Shaping a nanobody against 8-oxoguanine DNA glycosylase/AP lyase

How can one binder cover greasy side chains while satisfying the charges and backbone groups between them? That is the problem at this site on 8-oxoguanine DNA glycosylase/AP lyase, where helices and loops set lysines and acidic residues beside aliphatic and aromatic ones.

The target sequence: MKKIEDLLKLYEDKKEEIKERLLEFKKMINESNEIIFAELAFCLCTPQTKATTAWEAIKKLMNNGLLYRGSEEEIIPFLKGVRFEKNKAKYIVEARKKFTVDGKIQIKEFLLSFIDPLELREWLVKNVKGIGMKEAGHFIRNMGLSNNQLAILDVHILKNLKEFGIIEKIPKSLTKKEYLKIEDRMREFSKKIGIPLDELDLLLWSKETGFIFK

The starting nanobody: EVQLVESGGGVVQPGGSLRLSCAASGFTSDIVVMYWYRQAAGIERELIASIYRNGNIEYVDSVKGRFTISRDNSENTMYLQMNSLRAEDTGLYYCTAMEMILVGGLLRLSPAYWGQGTLVTVSS

However plausible, the structures and binding effects here are computed predictions, not measurements. Numbering runs sequentially along each chain and follows no antibody scheme. Each round edits the incumbent, the best nanobody so far.

1. What does N54V do in CDR2? Predicted affinity falls, and the starting design stays. Binder Asn54 rests against target Leu112, and their backbones share a hydrogen bond. The variant cannot be placed reliably, but branched valine may disfavor the loop shape that asparagine allows.

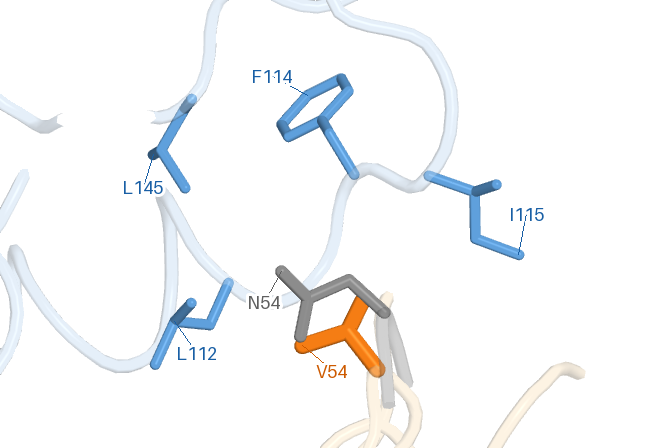
N54V near target Leu112, Phe114 and Ile115, with the old side chain gray, the new one orange and target residues blue. In every panel, a dashed line is a polar contact in that particular model; a bond that most other predictions lack is treated as absent in the text.

2. How does V32N/N56W fare? It is less likely to bind, by the model, and is dropped. Binder Val32 in CDR1 touches target Ser113, and binder Asn56 in CDR2 touches target Leu112. Without a dependable structure, the effects of added polarity and added bulk remain unclear.

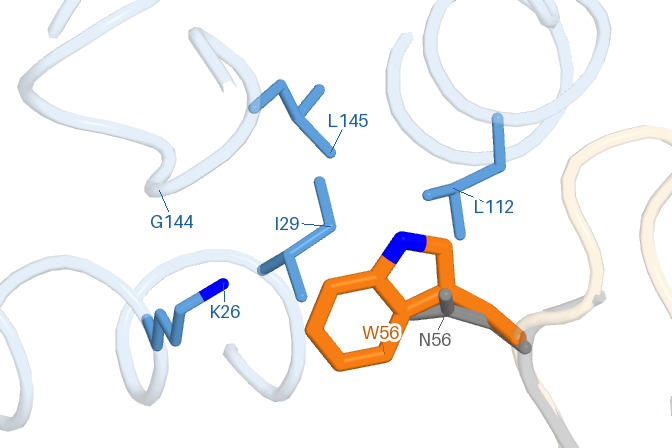
N56W with target Lys26, Ile29 and Leu112.

3. What follows from reversing a CDR2 charge with R53E? The edit is predicted to be harmful and is not kept. Binder Arg53 lies against target Ser113 and Ile115 and hydrogen-bonds to the serine's backbone. The variant's placement is uncertain, but glutamate is shorter and cannot donate such a bond, which may explain the loss.

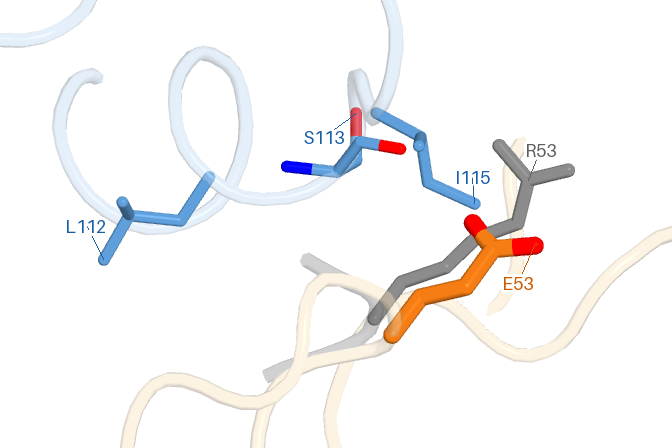
R53E laid onto the earlier design's pose, beside target Leu112, Ser113 and Ile115.

4. What happens when M98Q/M100R replaces two CDR3 methionines? Predicted affinity rises sharply, making this the incumbent. Binder Met98 touches target Val101 and Gln106, whereas its replacement hydrogen-bonds to that glutamine, as binder Tyr35 now does too. Binder position 100 shifts from target Phe110 to Ser113, and binder Leu106 gains contact with target Lys98 and Trp123. These gains apparently outweigh losing binder Asn54's backbone bond and binder Arg53's packing against target Ser113. Polar partners plausibly suit the target's glutamine and serine, but neither edit can be credited alone.

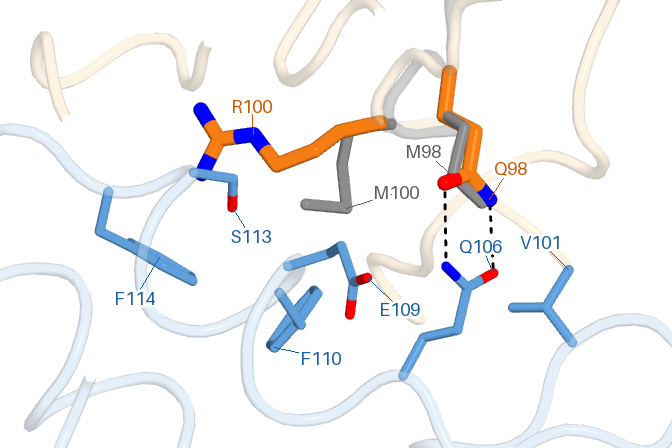
M98Q/M100R with target Val101, Gln106, Phe110 and Ser113.

5. Does shortening a CDR3 side chain with L106V matter? It is predicted to be helpful and is carried forward. Binder Leu106 reaches target Lys98, Trp123 and Asn127, while valine keeps only the tryptophan. Binder Leu107 and Leu109 also lose some packing. A compact side chain may sit more comfortably against the ring, but the contacts do not explain the gain.

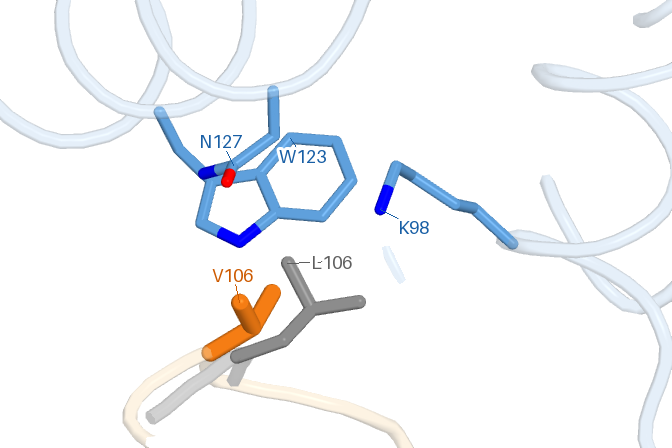
L106V with target Lys98, Trp123 and Asn127.

6. And I101L, also in CDR3? Predicted affinity holds about level, so the incumbent stays. Neither side chain touches the target consistently, which probably makes the swap tolerable. Elsewhere, binder Arg108 gains a bond to the backbone of target Thr100, while binder Val33 and Tyr52 lose some contact.

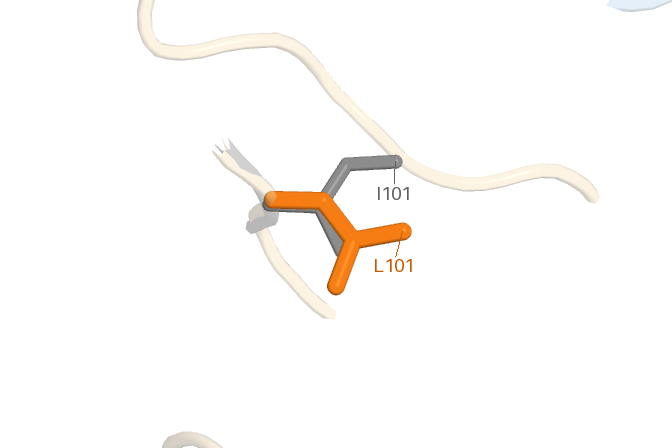
I101L, with no target residue near enough to draw.

7. What comes of removing a CDR2 charge with E58Q? It is predicted to be harmless but no improvement, and is not adopted. Binder Glu58's salt bridge to target Lys108 gives way to hydrogen bonds with target Asn30 and Lys108. Among other shifts, binder Tyr35 loses its bond to target Gln106 and binder Leu107 regains packing against target Trp123. A neutral polar partner seems sufficient for this lysine.

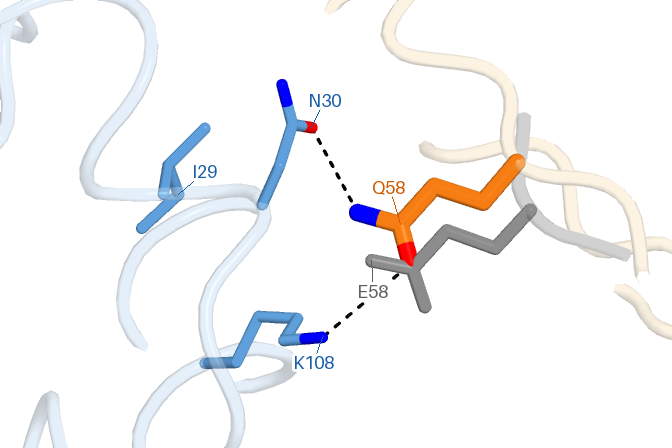
E58Q with target Ile29, Asn30 and Lys108.

8. How do the rings of E58W/Q98H compare? Predicted affinity falls, and the incumbent stands. Binder Trp58 gives up the salt bridge to target Lys108 and finds no lasting partner. Binder His98 only grazes target Val101, Asp102 and Gln106, and binder Tyr35 turns its bond from target Gln106 to Glu109. The lost polar pairings probably matter, though the blame cannot be divided.

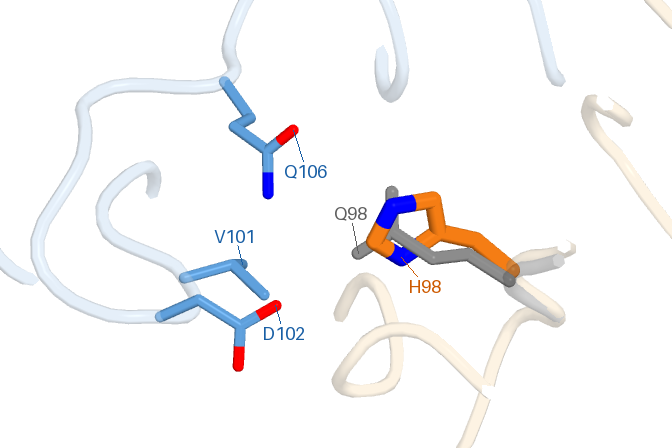
Q98H with target Val101, Asp102 and Gln106.

9. What about V32P/Y52N, spanning CDR1 and CDR2? The variant is far less likely to bind, by the model, and is discarded. In the incumbent, Val32 meets target Ser113 and Tyr52 covers target Lys108, Glu109 and Leu112. Proline may distort its loop and asparagine may fall short, but no trustworthy complex emerges to check either idea.

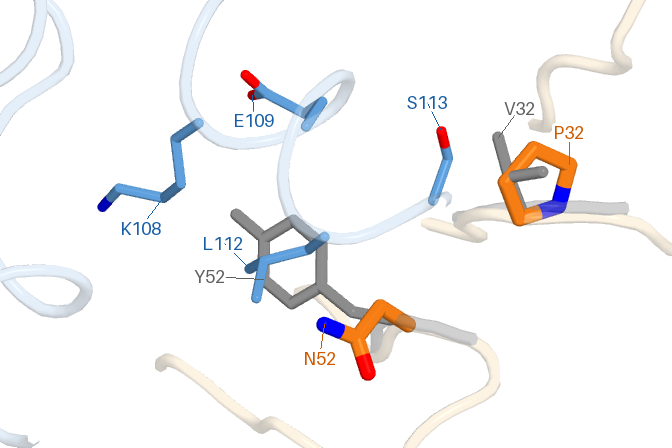
V32P/Y52N laid onto the earlier design's pose, with target Lys108, Glu109, Leu112 and Ser113.

10. What does E58Q/P111F bring? Predicted affinity is essentially unchanged, and neither edit is kept. Binder Gln58 bonds to target Asn30, Lys108 and the backbone of Ile29. In CDR3, Phe111 settles against target Val101 and Asp102, which proline only brushes. Binder Leu109 gains packing while binder Val33 and Tyr52 lose some, so the changes may cancel.

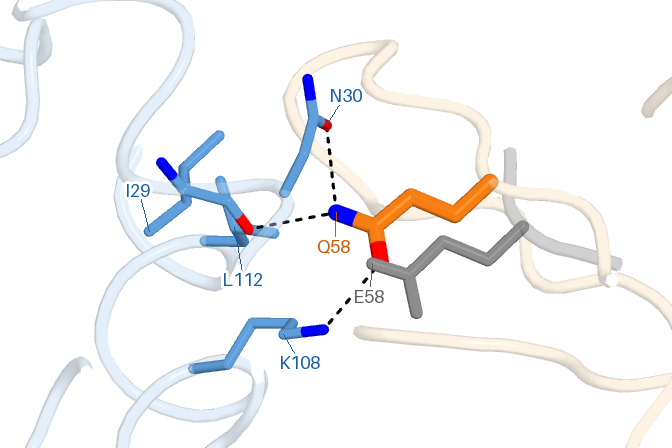
E58Q with target Ile29, Asn30, Lys108 and Leu112.

11. How does Y52Q do alone? It is predicted to be harmless, without displacing the incumbent. Binder Gln52 keeps the tyrosine's contact with target Leu112 but leaves target Lys108 and Glu109. The ring therefore seems dispensable, perhaps provided the side chain still reaches the leucine.

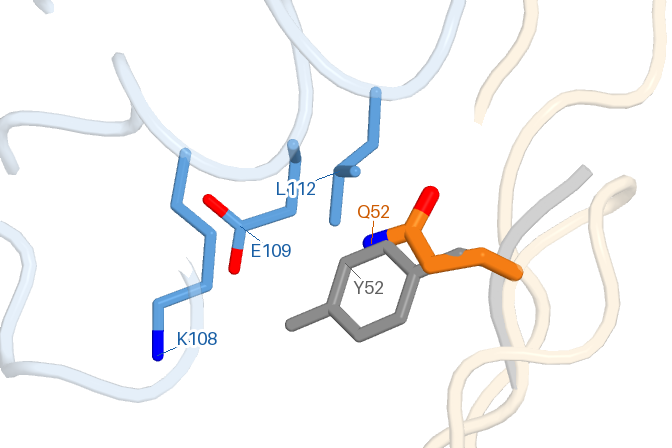
Y52Q with target Lys108, Glu109 and Leu112.

12. What if S110G removes a CDR3 side chain? Predicted affinity rises, and the variant becomes the incumbent. Serine and glycine alike only skim target Val101, while binder Arg53 recovers its packing against target Ser113. Glycine may let the loop bend more favorably, though the local contacts offer no explanation.

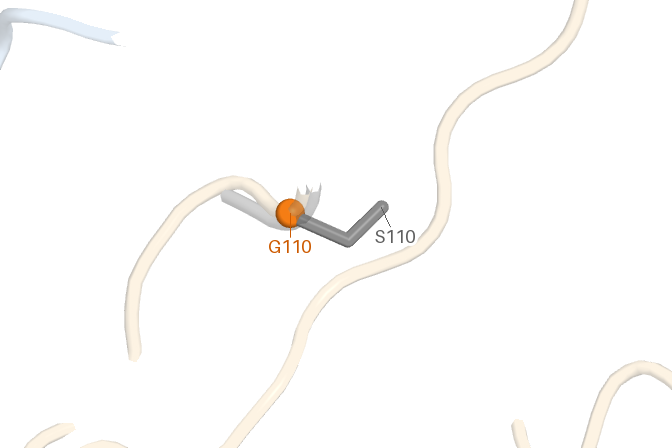
S110G, with no target residue close enough to show.

13. Where does N56I/R108W lead? The pair is predicted to be very harmful and is rejected. Binder position 56 touches target Leu112 either way. In CDR3, Arg108 hydrogen-bonds to the backbones of target Lys97 and Lys98, whereas tryptophan merely leans on the latter. Binder Tyr35, Arg53 and Val106 lose contacts too. The missing backbone bonds are a likely cause, though neither edit is isolated.

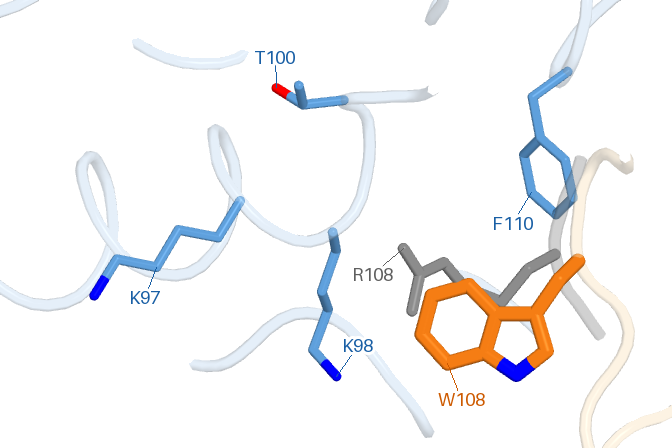
R108W with target Lys97, Lys98, Thr100 and Phe110.

14. What is the effect of L107D in CDR3? Predicted affinity falls steeply, so leucine stays. Both residues make a backbone hydrogen bond to target Trp123, but only leucine nestles against target Phe114. Putting a carboxylate beside these aromatic rings probably costs both packing and hydration, and new bonds from binder Asn54 and Arg100 to the target's backbone do not compensate.

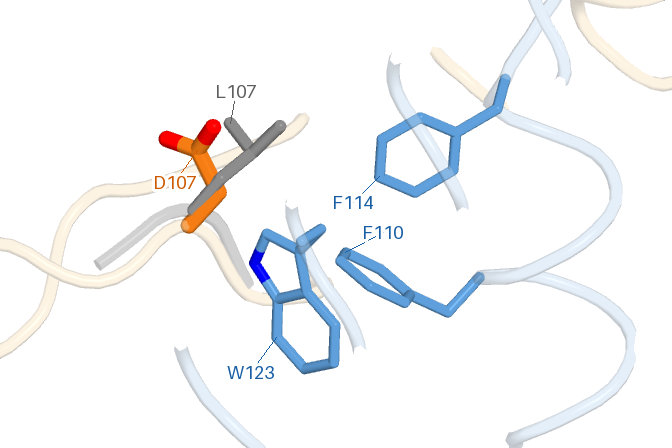
L107D with target Phe110, Phe114 and Trp123.

15. How does Y52N/R108Y turn out? By the model, it is much less likely to bind, and the incumbent remains. The edits replace binder Tyr52, which lies over target Glu109 and Leu112, and the arginine that bonds to the backbones of target Lys97 and Lys98. Either could be responsible, and the variant's arrangement is too uncertain to interpret.

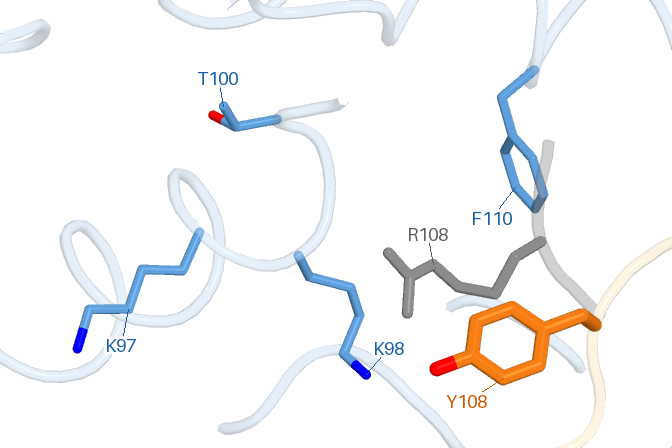
R108Y with target Lys97, Lys98, Thr100 and Phe110.

16. And what of Q98Y/R108W? It is predicted to be strongly harmful and is set aside. Binder Tyr98 still touches target Gln106, and binder Trp108 target Lys98, but both positions lose their hydrogen bonds, as does binder Tyr35. Aromatic contact appears a poor substitute for these polar links, although each edit's share is unknown.

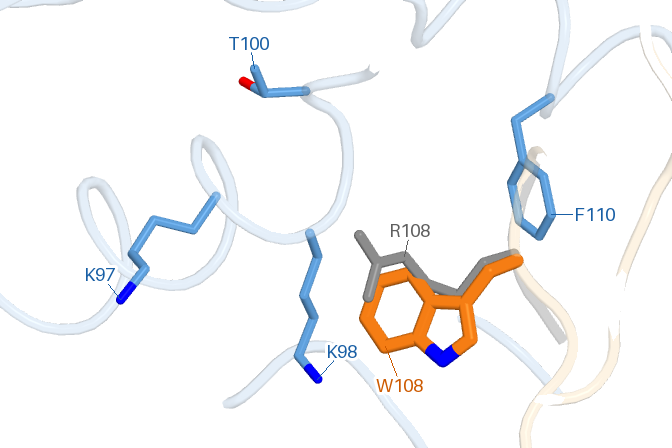
R108W beside target Lys97, Lys98, Thr100 and Phe110.

The best design overall comes from round 12 and carries M98Q/M100R/L106V/S110G. Its predicted affinity is far above that of the start, and its interface is modelled with confidence.

Its sequence: EVQLVESGGGVVQPGGSLRLSCAASGFTSDIVVMYWYRQAAGIERELIASIYRNGNIEYVDSVKGRFTISRDNSENTMYLQMNSLRAEDTGLYYCTAQERILVGGVLRLGPAYWGQGTLVTVSS

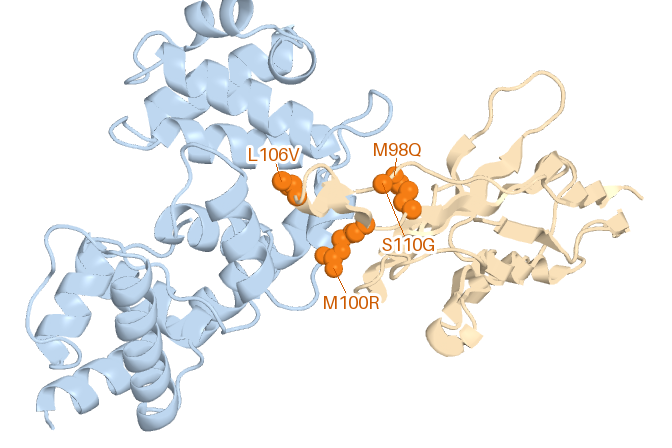
The whole final complex, with the target pale blue, the binder pale orange and side chains that differ from the start as orange spheres.

What, then, does this target want? In CDR3, the predictions favor hydrogen bonding alongside modest hydrophobic packing. Binder Gln98, helped by Tyr35 from CDR1, pairs with target Gln106. Binder Arg100 meets target Ser113, and binder Arg108 reaches the backbones of target Lys97 and Lys98. The evidence for these three CDR3 residues comes from paired edits. Single edits support a compact valine at binder position 106 against target Trp123, leucine at 107 against target Phe114, and glycine at 110.

In CDR2, the predictions favor keeping Arg53 and Asn54 beside target Leu112 through Ile115, while accepting tyrosine or glutamine at binder position 52 and glutamate or glutamine at 58. They argue against acidic residues at binder positions 53 and 107 and valine at 54. Less certainly, because other edits accompany them, they also disfavor asparagine at 52 and aromatic rings in place of the hydrogen-bonding side chains at 58, 98 and 108.